User: The target is the EIIB type-1 domain of the Bacillus subtilis PTS system maltose-specific EIICB component.

Target sequence: DDTAFLYIEALGGKDNITEVTNCATRLRVSVKDETKVEPDSVFRALGAHGVVRNGKAFQVIIGLSVPQMRERVEKILNQ

Starting antibody Fv, numbered sequentially along each chain: VH: EVTLKESGPALVKPTQTLTLTCTFSGFSLDFGLESLGWIRQPPGKALEWLANIFSDDDKAYNPSLKNRLTISKDTSKNQVVLTMTNMDPVDTATYYCARSLGKLFFVWGQGTMVTVSS VL: DIQMTQSPSSLSASVGDRVTITCLASEDIDYVLAWYQQKPGKAPKLLIYAARRLRSGVPSRFSGSGSGTDYTLTISSLQPEDFATYYCQQAFKSPTTFGGGTKVEIK

This is the structural model for those sequences.
Amino acid sequence: DDTAFLYIEALGGKDNITEVTNCATRLRVSVKDETKVEPDSVFRALGAHGVVRNGKAFQVIIGLSVPQMRERVEKILNQ
Amino acid sequence: EVTLKESGPALVKPTQTLTLTCTFSGFSLDFGLESLGWIRQPPGKALEWLANIFSDDDKAYNPSLKNRLTISKDTSKNQVVLTMTNMDPVDTATYYCARSLGKLFFVWGQGTMVTVSS
Amino acid sequence: DIQMTQSPSSLSASVGDRVTITCLASEDIDYVLAWYQQKPGKAPKLLIYAARRLRSGVPSRFSGSGSGTDYTLTISSLQPEDFATYYCQQAFKSPTTFGGGTKVEIK
């Protein structure tokens, strides 16, 4: 399965994501409903180093491969 | 398509070192979030995790076996190698490699049976 | 280490039966639980990750539930291809550990 798809599902699914961008090591995501986002431990089990949460804004700490992950996520979201 | 295949000896004598190679395709271990793990299963028994190697070359070992295990990768060959020293008959098992995210194993090889006996 | 206790160790069932397999963790694993199916002579196949999320291509008769230490795999209507051994796995804390398995046999 596509790794990006698994992260999208953990963020509450395609319809829950309103914005995605990144910084050097973090995928930065805005969601509609923060209660649909899986616990931090699920993201760590999928390979993330951690998650920072602030309301509807989430930062998934991926590491230096995050630009490639963002590109894959955007591809799925635009389908 | 992700594929993985284990190779190595079917028979090993006690005290010898086992070397297993996982040859894979359809994903990368030189960049990204992918990792590769080794899991074994003695006949009729449960699965036991052995080790993982990550794209950033970080490694994790089952602490009950860590002094016996070494994992490495050669991404130019799409191969991961596991060595296990001082083999004993209790180590007789089917050995699997698997593509993972963290330590969740999404695609498994067919496995290779290793028998340890004199 | 986190111990995973699976029950029952085996069961006999008929096609069409509802089957429930349980997995008890020795400490809270916060939904970081997977279920695998294994047929004789074959590698395990991931069915469910994150306790309740079905992997793509897995039939909807499979479902996962639970929280904390108690988790359940349910097969709503057993099919001939579902006779296999099922394993749970926690990936919350290193080392990742598996349950002892539940063998589902034809009655």
């Amino acid at each position: 399965d596509d790794t990006a798809f698994l992260y999208i599902e953990a963020l509450g699914g395609k319809d829950n994501i309103t914005e995605v961008t990144n910084c050097a090591t973090r995928l930065r995501v805005s969601v509609k409903d923060e209660t649909k986002v899986e616990p931090d431990s699920v993201f760590r089990a999928l390979g993330a180093h951690g998650v920072v949460r602030n309301g509807k804004a989430f930062q998934v700490i991926i590491g230096l491969s995050v630009p490639q992950m963002r590109e894959r996520v955007e591809k799925i979201l635009n389908q | 398509e992700v594929t993985l295949k284990e190779s190595g000896p079917a028979l090993v004598k006690p005290t010898q070192t086992l070397t297993l190679t996982c040859t894979f395709s359809g994903f990368s271990l030189d960049f990204g979030l992918e990792s590769l793990g080794w899991i074994r299963q003695p006949p009729g028994k449960a699965l036991e995790w052995l080790a993982n190697i990550f794209s950033d070359d970080d490694k994790a070992y089952n602490p009950s076996l860590k002094n016996r295990l070494t994992i490495s990768k050669d991404t130019s060959k799409n191969q991961v190698v596991l060595t296990m020293t001082n083999m004993d008959p209790v180590d007789t098992a089917t050995y699997y490699c698997a593509r993972s995210l963290g330590k969740l194993f999404f695609v498994w090889g067919q496995g290779t049976m290793v028998t340890v006996s004199s | 280490d986190i111990q995973m206790t699976q029950s029952p160790s085996s069961l006999s069932a008929s096609v069409g039966d509802r089957v429930t397999i349980t997995c008890l963790a020795s400490e809270d694993i916060d939904y970081v639980l997977a279920w695998y199916q294994q047929k004789p002579g074959k590698a395990p196949k991931l069915l469910i990750y994150a306790a309740r999320r079905l992997r793509s291509g897995v039939p909807s008769r499979f479902s996962g539930s639970g929280s904390g230490t108690d988790y359940t795999l349910t097969i709503s209507s057993l099919q001939p291809e579902d006779f296999a051994t099922y394993y749970c796995q926690q990936a919350f804390k290193s080392p990742t550990t598996f349950g002892g398995g539940t063998k589902v046999e034809i009655k």

All structures and outcomes here come from computation, not experiment.

Where does the heavy-chain p.Leu33Ala/p.Lys103Arg mutant land relative to this parent?

Expert: Below it in the predictions, so the parent stays. Heavy-chain Leu33 rests against target Tyr7, Ile62 and Met69, whereas alanine packs only against Gly47. Heavy-chain Arg103 adds a backbone hydrogen bond to target Ala45. Lost hydrophobic contact may contribute, but neither edit is isolated.

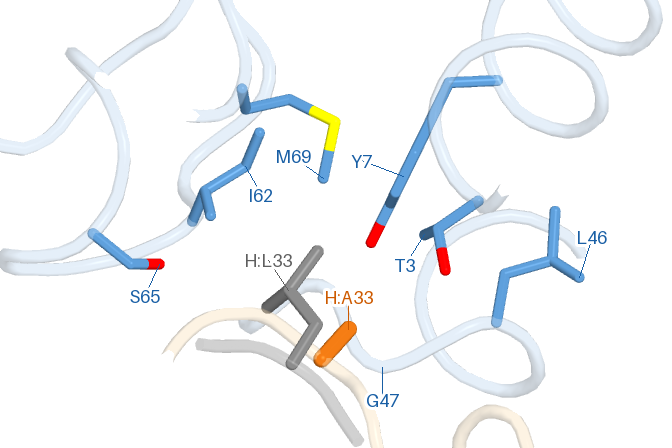
Heavy-chain p.Leu33Ala, old side chain gray and new orange, with target Tyr7, Ile62 and Met69 in blue. Only one of the repeated predictions is pictured each time, with dashes for its possible hydrogen bonds; the text follows the consensus of the predictions, so the two can differ.

User: How would heavy-chain p.Gly32Asp/p.Lys103Arg with light-chain p.Tyr31Lys change the interaction?

Expert: Little change is predicted, so the parent stays. Heavy-chain Asp32 and Arg103 gain hydrogen bonds to target Ser65 and Ala45 respectively, and light-chain Lys31 pairs with target Glu38. Hydrogen bonds lost at target Asp1 and Thr3 may offset this.

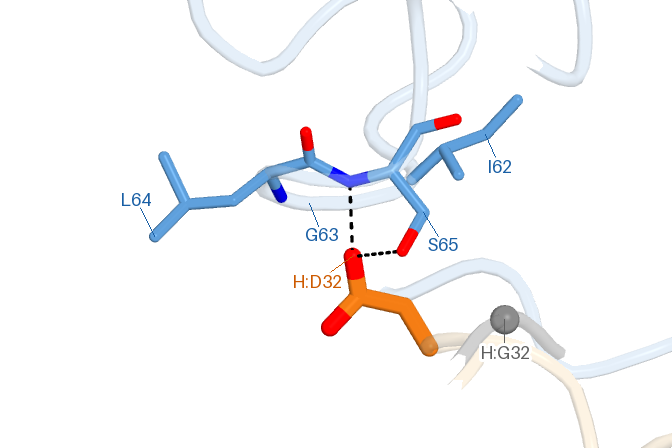
Heavy-chain p.Gly32Asp with target Ile62 through Ser65.

User: Does heavy-chain p.Leu33Ala/p.Phe106Asp with light-chain p.Tyr31Lys tighten or loosen the modelled complex?

Expert: Neither appreciably, and the parent is kept. All three positions give up their packing, including that against target Tyr7, Leu6 and Pro39. A new salt bridge from heavy-chain Glu34 to target Arg72 may compensate.

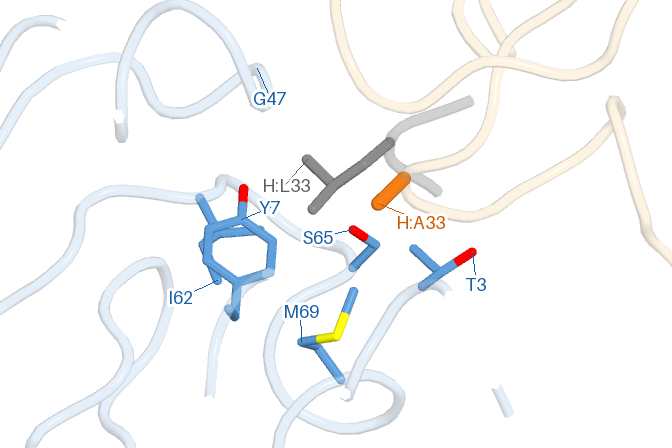
Heavy-chain p.Leu33Ala with target Tyr7, Ser65 and Met69.

User: Where does the heavy-chain p.Glu34Thr/p.Leu101Phe/p.Gly102Leu mutant land?

Expert: Far below the parent in the predictions, so it is dropped. In the parent, heavy-chain Glu34 hydrogen-bonds to target Thr3, and heavy-chain Leu101 lies against target Thr3 and Leu46. The mutant cannot be placed reliably, so crowding from the larger loop residues is only a guess.

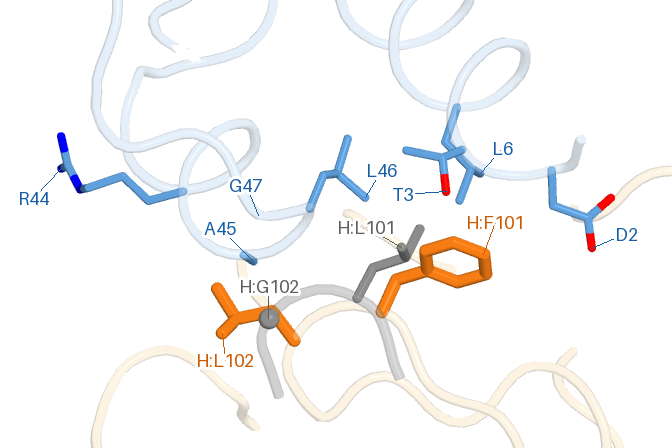
Heavy-chain p.Leu101Phe/p.Gly102Leu with target Thr3, Ala45 and Leu46.

User: How would heavy-chain p.Leu33Ala with light-chain p.Ala91Phe/p.Phe92Tyr change the interaction?

Expert: It is predicted to strengthen it, and this mutant becomes the parent. Light-chain Phe91 covers target Ala45, which alanine hardly reaches, while light-chain Tyr92 keeps the contact with target Ser41. Heavy-chain Ala33 trades leucine's contacts for target Gly47, and heavy-chain Glu34 pairs with target Arg72. The added ring plausibly fills a gap, though the edits share the result.

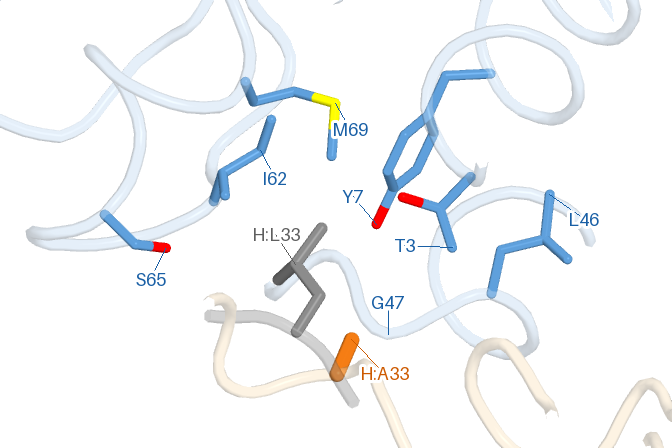
Heavy-chain p.Leu33Ala with target Tyr7, Gly47 and Ile62.

User: Does heavy-chain p.Phe106Asp alone tighten or loosen the complex?

Expert: It tightens the modelled complex and is carried forward. Phenylalanine touches target Thr3 and Leu6; aspartate keeps only Leu6. Heavy-chain Arg99 now packs against target Thr3, and heavy-chain Gly102 forms a backbone hydrogen bond with target Leu46. In this parent, the smaller side chain may let the loop settle closer.

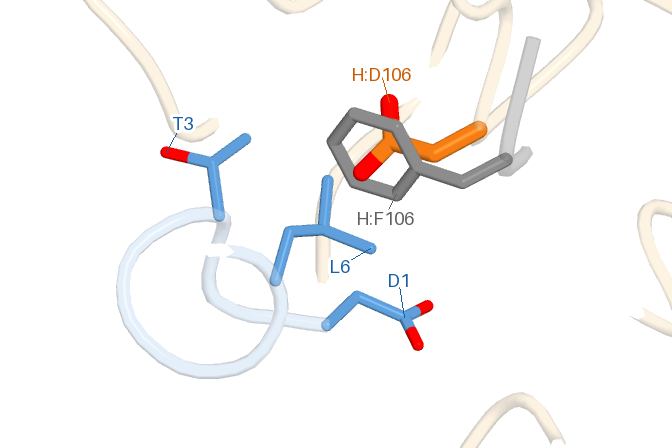
Heavy-chain p.Phe106Asp with target Asp1, Thr3 and Leu6.

User: Where does heavy-chain p.Arg99Tyr land relative to the parent?

Expert: Far below it in the predictions, so arginine stays. Both side chains touch target Thr3, but tyrosine loses the hydrogen bond to Asp1's backbone. The bond between heavy-chain Gly102 and target Leu46 also disappears. A long, positive hydrogen-bond donor probably suits this acidic end of the target.

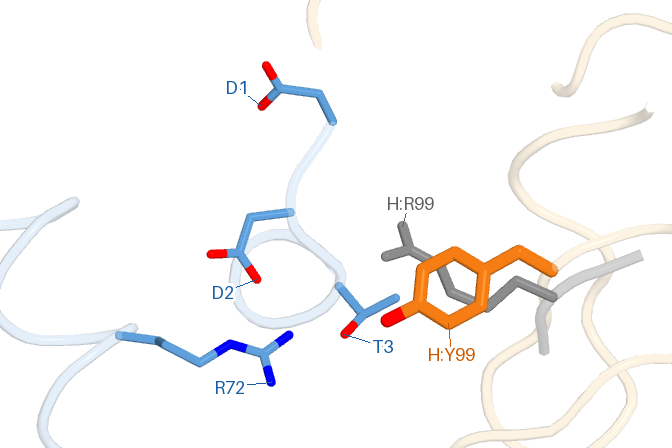
Heavy-chain p.Arg99Tyr with target Asp1, Asp2 and Thr3.

User: How would heavy-chain p.Gly32Asp/p.Lys103Arg with light-chain p.Arg55Met change the interaction?

Expert: No real change is expected, so the parent stays. Heavy-chain Asp32 and Arg103 turn glancing contacts with target Ser65 and Ala45 into backbone hydrogen bonds. Light-chain Met55 exchanges a salt bridge to target Asp1 for packing against Leu6. Losing the bond from heavy-chain Gly102 to target Leu46 may cancel any gain.

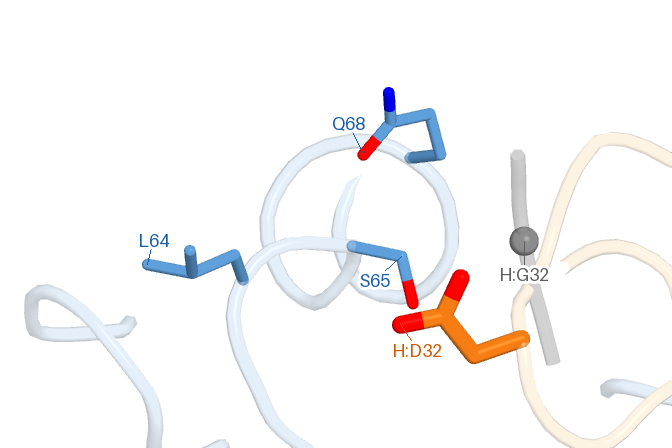
Heavy-chain p.Gly32Asp with target Leu64, Ser65 and Gln68.

User: Does light-chain p.Val32Arg/p.Ala50Tyr tighten or loosen the complex?

Expert: It loosens the modelled complex greatly and is discarded. In the parent, both small residues sit against target Val42, with the valine also touching target Ser41 and Ala45. Bulky replacements may not fit, but there is no trustworthy structure to confirm that.

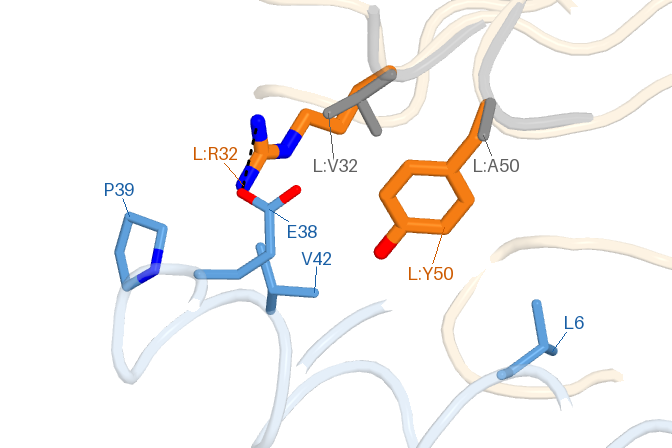
Light-chain p.Val32Arg/p.Ala50Tyr with target Glu38 and Val42, the parent overlaid on the mutant's pose.

User: Where does light-chain p.Phe91Ala land?

Expert: Far below the parent in the predictions, so phenylalanine stays. Alanine only grazes target Ala45, and heavy-chain Phe31 loses its packing against target Ser65 and Gln68. This reversal isolates the ring's importance, suggesting that covering the small, nonpolar target Ala45 steadies the wider interface.

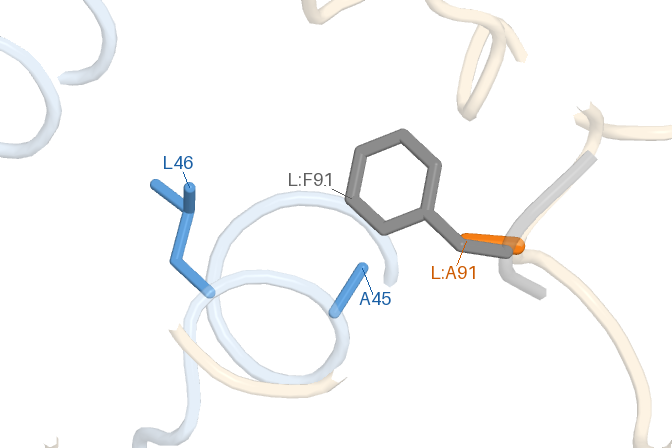
Light-chain p.Phe91Ala with target Ala45 and Leu46.

User: How would heavy-chain p.Gly102Gln with light-chain p.Phe91Ile change the interaction?

Expert: It is predicted to weaken it sharply, so the parent stays. The edits replace the glycine bonded to target Leu46 and the ring covering target Ala45. Glutamine may lack room, or isoleucine reach, but the mutant's placement is too uncertain to tell.

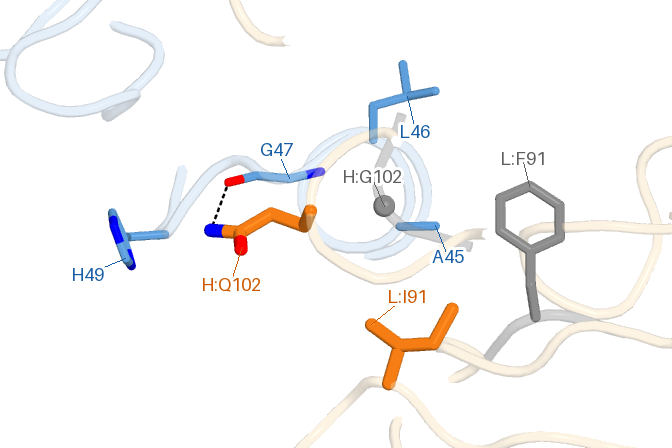
Heavy-chain p.Gly102Gln and light-chain p.Phe91Ile with target Ala45 and Leu46.

User: Does heavy-chain p.Gly32Tyr with light-chain p.Tyr31Phe tighten or loosen the complex?

Expert: Neither; it is modelled as about equal, and the parent stays. Heavy-chain Tyr32 adds hydrogen bonds to target Gly47 and His49, while light-chain Phe31 preserves the contact with target Pro39. The backbone bond to target Leu46 and the salt bridge to Asp1 vanish, perhaps balancing the gains.

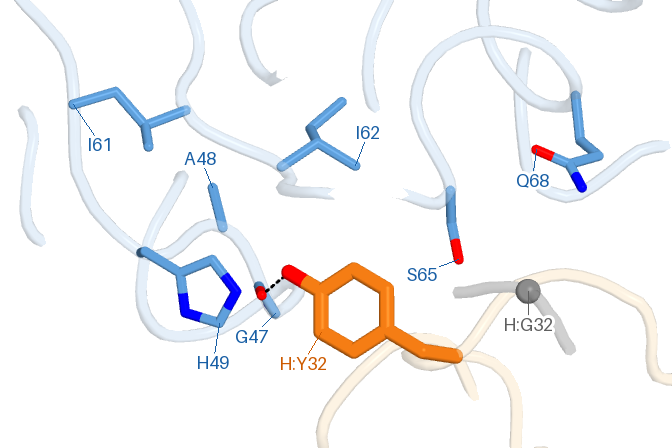
Heavy-chain p.Gly32Tyr with target Gly47, His49 and Ile62.

User: Where does heavy-chain p.Lys103Arg with light-chain p.Arg55Met land?

Expert: Slightly above the parent in the predictions, and it takes over. Heavy-chain Arg103 bonds backbone to backbone with target Ala45, which lysine only brushes. Light-chain Met55 swaps the salt bridge to target Asp1 for nonpolar contact with Leu6, and light-chain Tyr49 gains contacts with target Ala10 and Leu46. Either edit could be responsible. The earlier mutant that also carries heavy-chain Asp32 only ties, so that aspartate seems to add nothing.

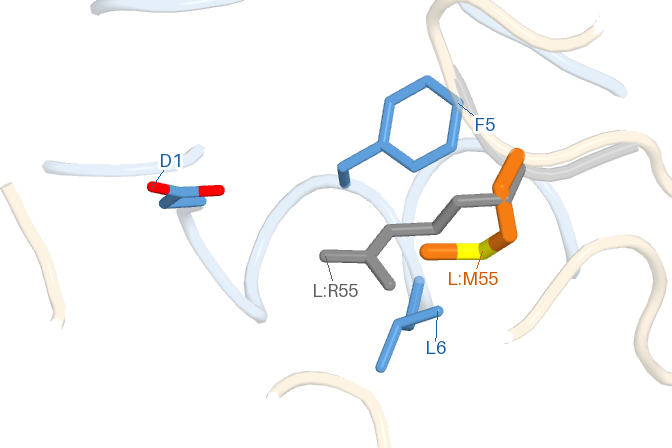
Light-chain p.Arg55Met with target Asp1, Phe5 and Leu6.

User: How would heavy-chain p.Leu104Tyr with light-chain p.Tyr31Leu/p.Arg52Lys change the interaction?

Expert: It is expected to weaken it greatly, so the parent is kept. There, heavy-chain Leu104 nestles against target Leu6 and Leu46, light-chain Tyr31 meets target Pro39, and light-chain Arg52 pairs with target Glu38. Tyrosine might crowd the leucine cluster, but without a dependable pose the cause remains open.

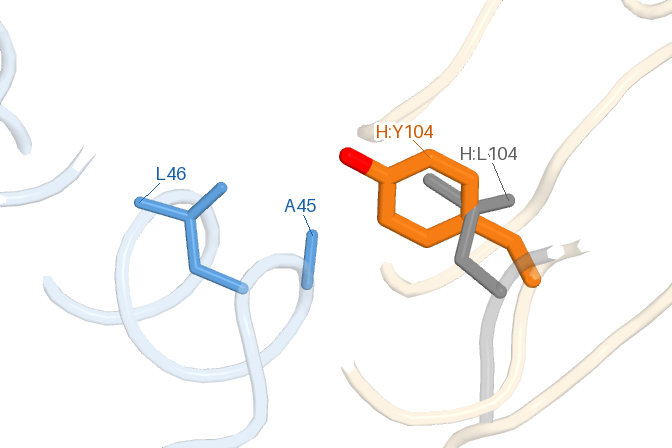
Heavy-chain p.Leu104Tyr with target Ala45 and Leu46, the parent overlaid on the mutant's pose.

User: Does heavy-chain p.Glu34Thr with light-chain p.Phe91Tyr tighten or loosen the complex?

Expert: It loosens the modelled complex considerably and is dropped. Light-chain Tyr91 still covers target Ala45. Heavy-chain Thr34 touches target Thr3 but loses glutamate's hydrogen bond there and its salt bridge to Arg72, while heavy-chain Arg99 loses its bond to target Asp1. That disrupted polar network is a likely cause, though the tyrosine hydroxyl could also cost something.

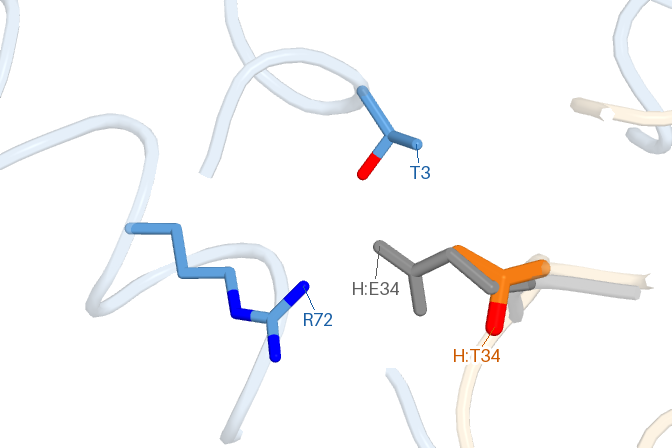
Heavy-chain p.Glu34Thr with target Thr3 and Arg72.

User: Which design is best overall, and what does this target want?

Expert: The best carries heavy-chain p.Leu33Ala/p.Lys103Arg/p.Phe106Asp and light-chain p.Arg55Met/p.Ala91Phe/p.Phe92Tyr. It is predicted to be far better than the start, with a confidently modelled interface.

Its sequence: VH: EVTLKESGPALVKPTQTLTLTCTFSGFSLDFGAESLGWIRQPPGKALEWLANIFSDDDKAYNPSLKNRLTISKDTSKNQVVLTMTNMDPVDTATYYCARSLGRLFDVWGQGTMVTVSS VL: DIQMTQSPSSLSASVGDRVTITCLASEDIDYVLAWYQQKPGKAPKLLIYAARRLMSGVPSRFSGSGSGTDYTLTISSLQPEDFATYYCQQFYKSPTTFGGGTKVEIK

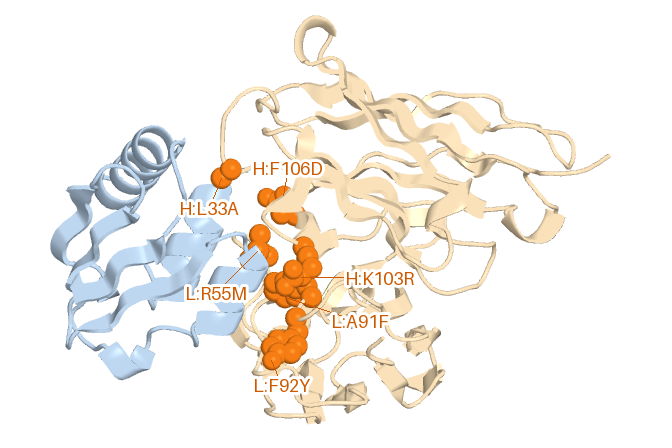
The whole final complex, target pale blue and binder pale orange, with side chains that differ from the start as orange spheres.

The predictions favor nonpolar cover over target Leu6, Ala45 and Leu46, supplied by light-chain Phe91 and heavy-chain Leu101 and Leu104, alongside backbone hydrogen bonds from heavy-chain Gly102 and Arg103. Around target Asp1, Thr3 and Arg72, they favor long, charged side chains: heavy-chain Arg99 and Glu34. Single edits give the firmest support to light-chain Phe91, heavy-chain Arg99, and aspartate over phenylalanine at heavy-chain 106.

They argue against removing that light-chain ring or heavy-chain Arg99. Less certainly, since those edits come in combinations, they disfavor shortening heavy-chain Glu34 and adding bulk at heavy-chain 101, 102 and 104 or light-chain 32 and 50. Mutants with extra hydrogen bonds from heavy-chain 32 lose contacts elsewhere and show no predicted gain.